The target is the flagellar protein FliT: MEQLNLVSTTSSQLSDLLDREFAALEAKSFEEVEELQNIKFSLMQDLQSGWDLLKQDDKLDQQIIDELTHKLEMCKEQHLRNSVLLNKQMEITRNLLNAITQKTSANASVYDKLGKMT

The starting nanobody, numbered sequentially along its chain, is: EVQLVESGGGLVQAGGSLRLFCAASGFTVSKYFMAWLRQAPGKRREWVADITPRGSTFYADSVKDRFTISRDNAKNTVSLQMNSLKPEDTAIYFCARSADAGTPRSFFNEDGYDYWGQGTQVTVSS

Predicted complex (target, then binder):
């Protein structure tokens, strides 16, 4: 019962955070994106731990498991949406960096390491 | 013993279609996330599509609207319909099962698979 409430609450918190991450990505607030990604990672770990304990309870109603799984599917949809936008922004940044480094050859190697954001 | 056997790969011209099949034994496919992944020469394996125990489907952006994952519970198989194929789709395609039945790890972690087939080669010629 306590584990069920924890899993349900954590799923809702993750969904809300994914919407905040999307807004931060749209606003190009990359410091905020980094902060939100750290919280996201922590929420995903908590969710996994709570889920593992919950699934050990053989008395859980399958309808409750299906409802929680549906919440996770919604979170996956949000996560994929955010990943697409992040990848597009990383591509734009890499293209700009390549154009700049082709004109300023002395710093080309420094800029090559900026592309890894996930 | 858990086994996954892919089939249906081959050589096809760009714009063509192929359908891949994954025959599963030793477990019930409808209780797990089942996924297709692919590995092009010199590249890391990349997630292509998955189907959840509830039957919801998700796709990588690069294949969305061209590929369709589906499941046949009576035959215990998963399939991938690939339309409008491009040379970039050339890869070995693997069927994979989630490490745990319907867990959050499977929703968000591409490395959360515990069983893989041997793969089937898809080659798209220009």
């Amino acid at each position: 019962m306590e584990q069920l409430n924890l899993v349900s609450t954590t799923s809702s918190q993750l969904s809300d955070l994914l919407d905040r991450e999307f807004a931060a990505l749209e606003a190009k607030s990359f410091e905020e994106v980094e902060e939100l990604q750290n919280i996201k990672f922590s929420l995903m770990q908590d969710l996994q731990s709570g889920w593992d304990l919950l699934k050990q309870d053989d008395k859980l109603d399958q309808q409750i498991i299906d409802e929680l799984t549906h919440k996770l599917e919604m979170c996956k949809e949000q996560h994929l949406r955010n990943s697409v936008l992040l990848n597009k922004q990383m591509e734009i940044t890499r293209n700009l960096l390549n154009a700049i480094t082709q004109k300023t050859s002395a710093n080309a190697s420094v800029y090559d390491k900026l592309g890894k954001m996930t | 013993e858990v086994q996954l056997v892919e089939s249906g790969g081959g050589l096809v011209q760009a714009g063509g279609s192929l359908r891949l099949f994954c025959a599963a034994s030793g477990f019930t496919v409808s209780k797990y996330f089942m996924a297709w992944l692919r590995q092009a020469p010199g590249k890391r394996r990349e997630w292509v599509a998955d189907i959840t125990p509830r039957g919801s489907t998700f796709y990588a952006d690069s294949v969305k609207d061209r590929f369709t994952i589906s499941r046949d519970n009576a035959k215990n198989t998963v399939s991938l319909q690939m339309n409008s194929l491009k040379p970039e789709d050339t890869a070995i395609y693997f069927c994979a099962r989630s490490a745990d039945a319907g867990t959050p790890r499977s929703f968000f972690n591409e490395d959360g698979y515990d069983y893989w087939g041997q793969g089937t080669q898809v080659t798209v010629s220009s």

All structures and binding effects here come from computation rather than measurement.

## Candidate 1

Problem: In the binder's CDR2, Phe58 rests against FliT's Glu73, Lys76, Glu77 and Leu80. Would F58K make the binder better?

Solution: Probably not; it is predicted to be far worse, with no reliable binding pose. Lysine could pair with the glutamates, but losing the aromatic surface and bringing positive charge near the target's Lys76 probably cost more.

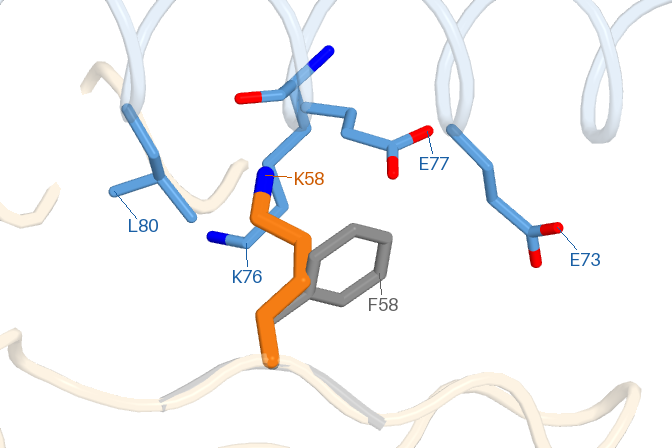
F58K is overlaid on the parent pose, with the old side chain gray, the new one orange, and target Glu73, Lys76, Glu77 and Leu80 blue. Only one of the repeated predictions is pictured each time, with dashes for its possible hydrogen bonds; the text goes by what most predictions agree on, which may be fewer bonds.

## Candidate 2

Problem: In CDR2, Asp50 forms a salt bridge with target Lys76, while Thr52 hydrogen-bonds to target Glu73 and Arg54 pairs with its charge. CDR3's Pro104 touches target Leu47, Gln48 and Trp51. Are D50E, T52E, R54N and P104I together a gain, a loss or a wash?

Solution: A large predicted loss, with no dependable pose. Removing a positive partner of FliT's Glu73 while adding a negative neighbour plausibly turns attraction into repulsion, though no swap is isolated.

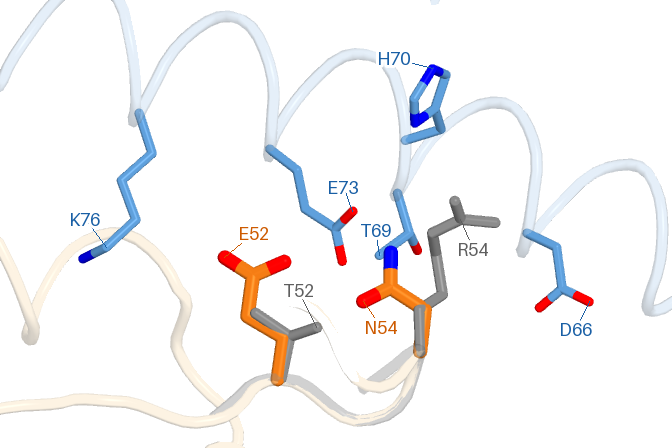
R54N and T52E are overlaid on the parent pose near target Thr69, His70, Glu73 and Lys76.

## Candidate 3

Problem: Binder Thr52 and Phe58 both meet target Glu73. In CDR3, Thr103 lies against target Trp51, and Phe108 against target Met44, Cys75 and His79. Does combining T52N, F58L, T103I and F108Y favour or disfavour binding?

Solution: It is predicted to disfavour binding. The pose is uncertain, but leucine may cover less of the helix, and tyrosine's hydroxyl may fit poorly in a largely nonpolar site.

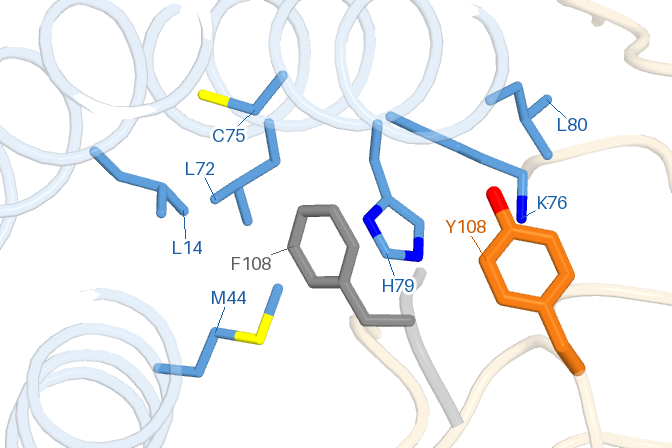
F108Y is overlaid on the parent pose among target Met44, Leu72, Cys75 and His79.

## Candidate 4

Problem: Binder Arg54 and Phe58 flank target Glu73, binder Tyr59 grazes target Leu80, and binder Pro104 sits against target Trp51. Is the variant with R54Q, F58Y, Y59R and P104R an improvement over the parent sequence?

Solution: No, it is a large predicted step backward, and its placement is unresolved. Glutamine cannot keep the salt bridge, and a long, charged arginine probably suits proline's compact site poorly.

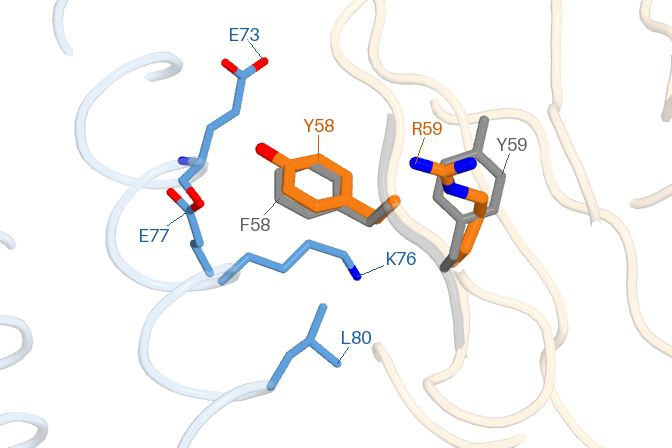
F58Y and Y59R are overlaid on the parent pose beside target Glu73, Lys76, Glu77 and Leu80.

## Candidate 5

Problem: Binder Arg54 runs along FliT's Thr69 and His70 and forms a salt bridge with its Glu73. Would R54H alone make the binder better?

Solution: Probably not; the prediction is worse. Histidine touches the same residues plus target Asp66, but offers Glu73 a hydrogen bond in place of the salt bridge. Binder Phe58 and Asp61 also lose contact with target Glu73 and Val84, respectively. A mostly neutral ring seems a poor substitute for arginine's charge.

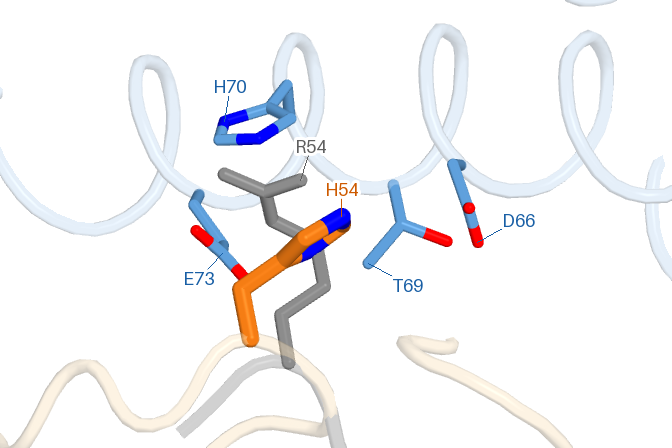
R54H is shown with target Asp66, Thr69, His70 and Glu73.

## Candidate 6

Problem: In CDR3, Gly102 makes a backbone hydrogen bond to target Trp51, which Pro104 also touches. Binder Phe107 lies across target Leu72, Glu73 and Lys76. Do G102E, P104L and F107R give a gain, a loss or a wash?

Solution: A large computed loss, with no trustworthy complex. Replacing a packed ring with positive charge beside FliT's Lys76 is a likely cause, although the other swaps may contribute.

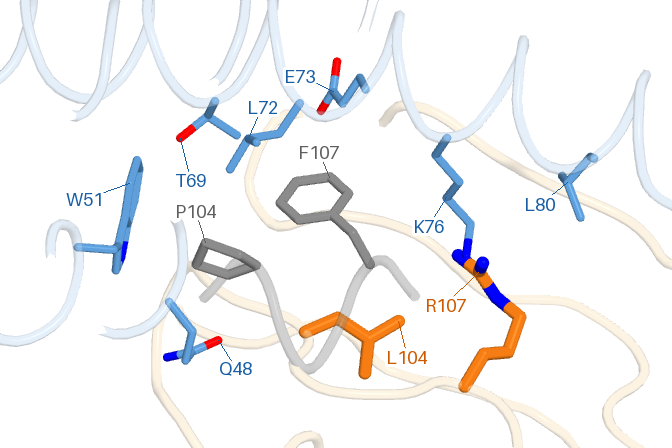
F107R and P104L are overlaid on the parent pose near target Gln48, Trp51, Leu72 and Lys76.

## Candidate 7

Problem: CDR3's Ala101 makes a backbone hydrogen bond to target Lys55. Does A101G favour or disfavour binding?

Solution: It favours predicted binding, and A101G enters the parent sequence. Gly101 loses that bond and only brushes target Trp51, so the contacts do not explain the gain. Perhaps glycine's backbone freedom lets the loop settle with less strain.

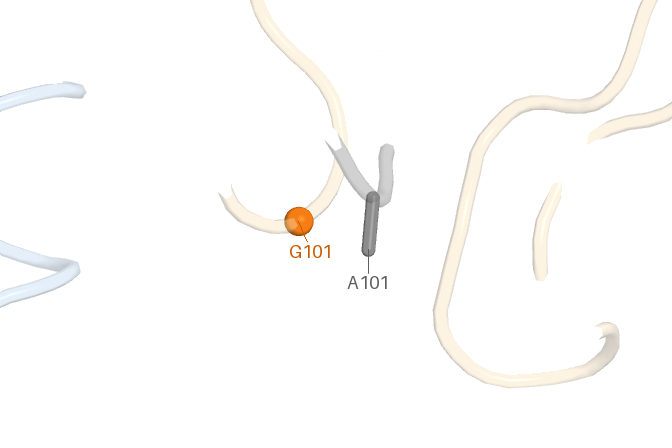
A101G is shown with no target residue near enough to draw.

## Candidate 8

Problem: In CDR2, Asp50 pairs with target Lys76, Ser56 hydrogen-bonds to target Glu73, and Phe58 covers both partners. Do D50N, S56R and F58P improve on the parent sequence?

Solution: No, the prediction falls far back and gives no clear pose. The swaps remove both a charge pair and an aromatic surface, and proline may also distort the binder's strand.

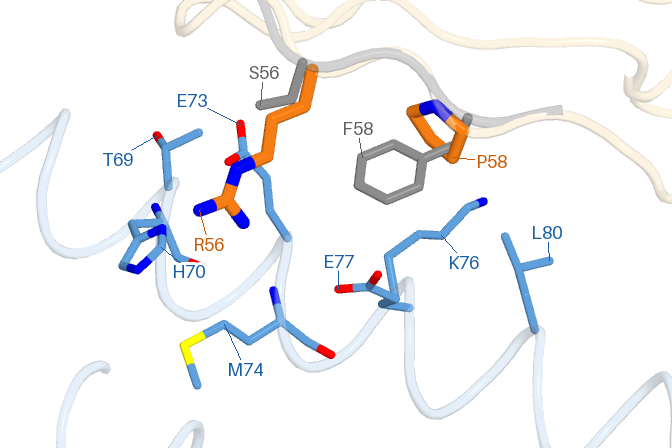
F58P and S56R are overlaid on the parent pose near target Glu73, Lys76, Glu77 and Leu80.

## Candidate 9

Problem: Binder Phe58 still contacts target Glu73 and Glu77. Binder Thr103 now only skims target Gln48 and Trp51, while its neighbour Pro104 sits against them. Would F58D, T103Y and P104H make the binder better?

Solution: Probably not; it looks far worse in the prediction, with no settled pose. Aspartate may repel the two glutamates, and the larger rings may crowd CDR3.

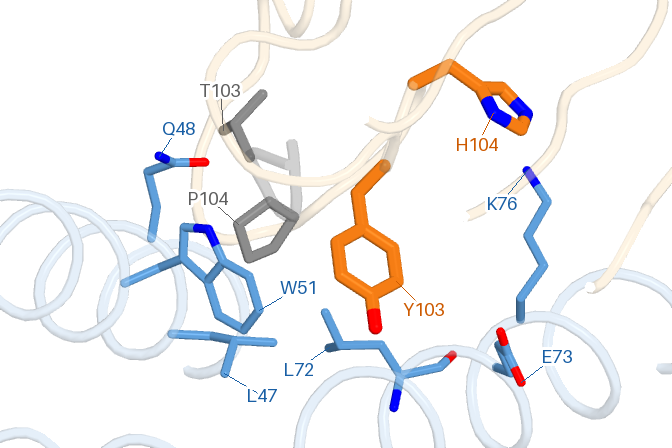
T103Y and P104H are overlaid on the parent pose near target Leu47, Gln48 and Trp51.

## Candidate 10

Problem: Binder Gly101 and Thr103 lightly touch target Trp51, and the intervening Gly102 makes a backbone hydrogen bond to it. Binder Phe58 lies on FliT's Glu73 helix. Are F58D, G101I, G102F and T103L a gain, a loss or a wash?

Solution: A large predicted loss, without a reliable pose. F58D again puts an acid among acids, and replacing both glycines with bulky residues may restrict the loop's turn.

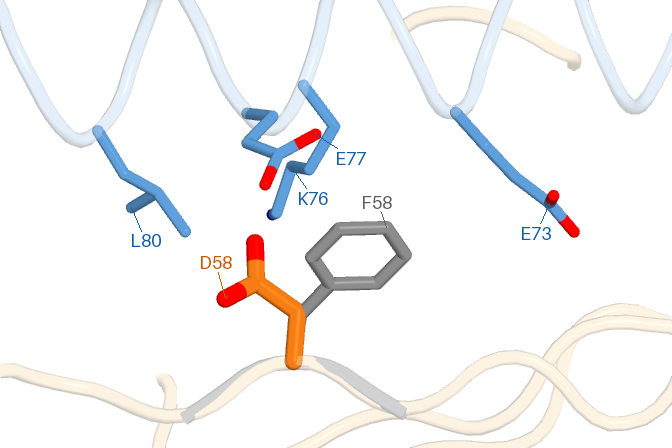
F58D is overlaid on the parent pose beside target Glu73, Lys76, Glu77 and Leu80.

## Candidate 11

Problem: Binder Gly102, Thr103 and Pro104 meet target Trp51 through a backbone bond, a glancing contact and close packing, respectively. Does combining G102E, T103V and P104V favour or disfavour binding?

Solution: It is predicted to favour binding, and all three swaps join the parent sequence. Glu102 just grazes target Gln48, Val103 rests on target Trp51, and Val104 meets target Met44, Leu47 and Gln48. Binder Phe108 gains contact with target Leu72 and a backbone hydrogen bond to target His79. Compact nonpolar side chains seem to suit this patch, though the credit belongs to the set.

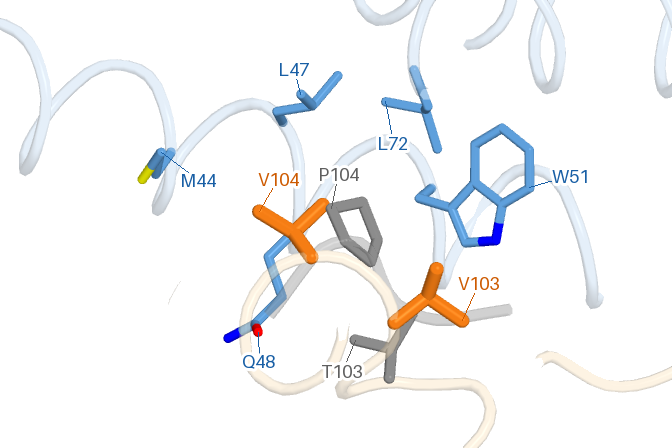
P104V and T103V are shown with target Met44, Leu47, Gln48, Trp51 and Leu72.

## Candidate 12

Problem: Binder Thr52 hydrogen-bonds to target Glu73. Binder Val104 and Phe108 share target Met44, with the ring also touching target Leu72, Cys75, Lys76 and His79. Is the variant with T52Y, V104F and F108Q an improvement?

Solution: No, it is a large computed step backward, with its pose in doubt. Two new rings may overfill small sites, while glutamine probably cannot replace phenylalanine's broad nonpolar contact.

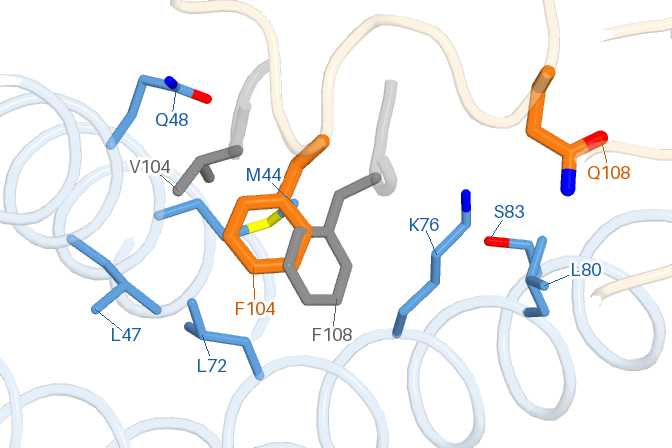
V104F and F108Q are shown near target Met44, Leu47, Gln48, Leu72 and Lys76.

## Candidate 13

Problem: Binder Ser56 hydrogen-bonds to target Glu73, CDR3's Asp100 scarcely reaches target Asp52, and binder Phe108 sits between target Met44 and His79. Would S56R, D100R and F108V make the binder better?

Solution: Probably not; it is modelled as far worse, with no convincing placement. Both arginines would lie near acids, which seems reasonable, so suspicion falls on the space valine leaves unfilled.

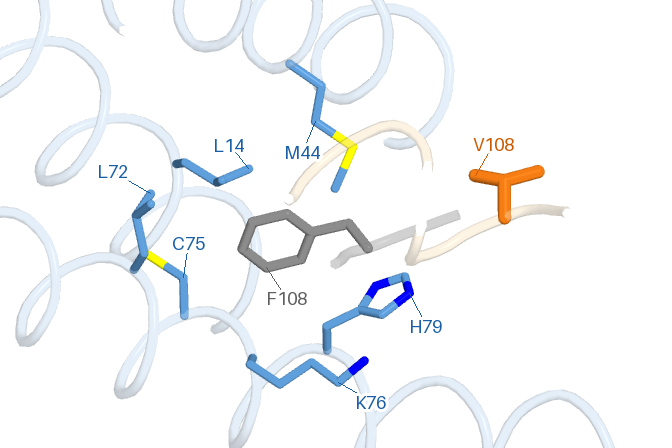
F108V is overlaid on the parent pose among target Met44, Leu72, Cys75 and His79.

## Candidate 14

Problem: In CDR3, Arg105 makes a backbone hydrogen bond to target Gln48, and Asn109 brushes target Met44. CDR2's Ser56 bonds to target Glu73. Are S56R, R105Q and N109S a gain, a loss or a wash?

Solution: A predicted wash, so the parent sequence stays. Arg56 trades the hydrogen bond for a salt bridge with target Glu77, Gln105 keeps the backbone bond, and Ser109 makes no lasting contact. Binder Phe108 loses target Leu72, so gains and losses may cancel. S56R is tolerated here, suggesting that its companions caused the earlier failures.

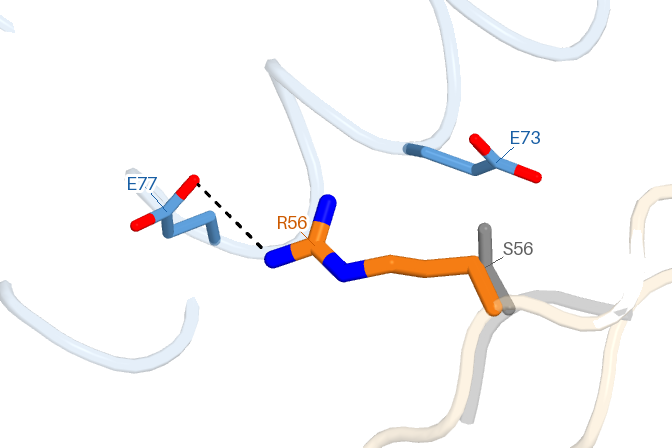
S56R is shown with target Glu73 and Glu77.

## Candidate 15

Problem: In CDR3, Asp100 grazes target Asp52, Val104 contacts target Met44, Leu47 and Gln48, Arg105 bonds to that same glutamine, and Asp111 has no steady partner on FliT. Does combining D100E, V104P, R105K and D111E favour or disfavour binding?

Solution: It favours computed binding, and all four swaps are kept. Glu100 makes a backbone hydrogen bond to target Trp51 and lies against target Lys55. The restored Pro104 trades target Met44 for Trp51, Lys105 adds packing against target Gln48, and Glu111 remains unengaged. CDR1's Phe33 gains target Thr69, while binder Phe108 loses its backbone bond. The loop may sit better overall, but no single swap can be credited.

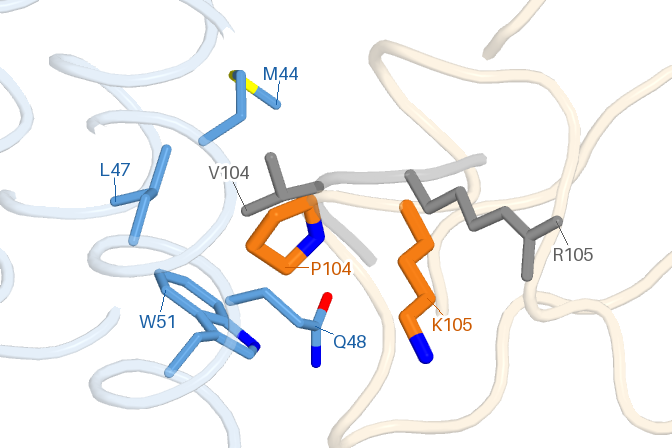
V104P and R105K are shown with target Met44, Leu47, Gln48 and Trp51.

## Candidate 16

Problem: Binder Phe33 touches target Thr69, and binder Arg54 bonds to target His70 and Glu73. In CDR3, Val103 rests on target Trp51, and Phe107 on target Leu72, Glu73 and Lys76. Do F33W, R54H, V103S and F107A improve on the parent sequence?

Solution: No, they are a large predicted step backward, with no dependable pose. R54H is already unfavourable alone, and serine and alanine probably add to the damage by removing nonpolar surface.

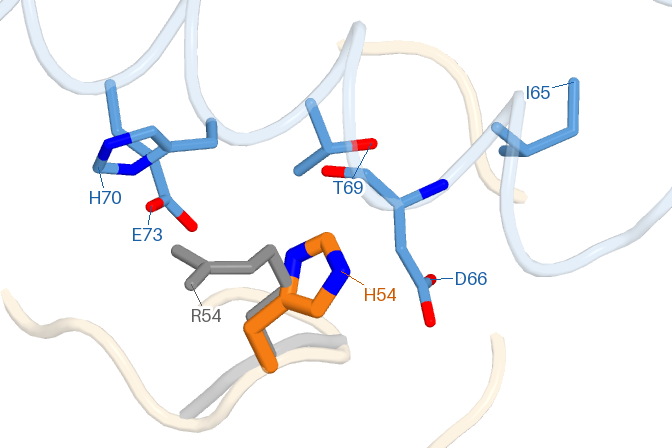
R54H is overlaid on the parent pose near target Asp66, Thr69, His70 and Glu73.

## What FliT wants from a binder

The best design is candidate 15: EVQLVESGGGLVQAGGSLRLFCAASGFTVSKYFMAWLRQAPGKRREWVADITPRGSTFYADSVKDRFTISRDNAKNTVSLQMNSLKPEDTAIYFCARSAEGEVPKSFFNEEGYDYWGQGTQVTVSS

It carries D100E, A101G, G102E, T103V, R105K and D111E, all in CDR3. It is predicted to bind far better than the starting nanobody, with a confidently modelled interface.

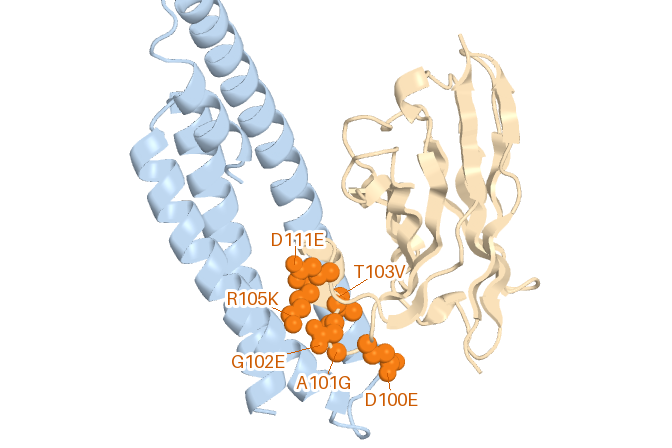
The whole final complex shows FliT in pale blue and the binder in pale orange, with side chains that differ from the start as orange spheres.

The predictions favour matched charges along FliT's helical face: binder Asp50 opposite target Lys76, and binder Arg54 opposite target Glu73, supported by hydrogen bonds from CDR2's Thr52 and Ser56. They also favour aromatic cover from the binder's Phe58, Phe107 and Phe108, alongside its untested framework Trp47. Single swaps support Arg54 and Phe58, while the evidence for the other varied positions comes from combinations.

Against the target's Leu47, Gln48 and Trp51, the predictions prefer a compact CDR3, with glycine at 101, valine at 103, and proline or valine at 104. Binder position 105 keeps its backbone bond with arginine, glutamine or lysine.

The changes to avoid, on these predictions, are removing the partners of FliT's Glu73 and Lys76, shrinking or charging the binder's central phenylalanines, and putting larger side chains at binder position 104, which appear only in candidates that fare far worse.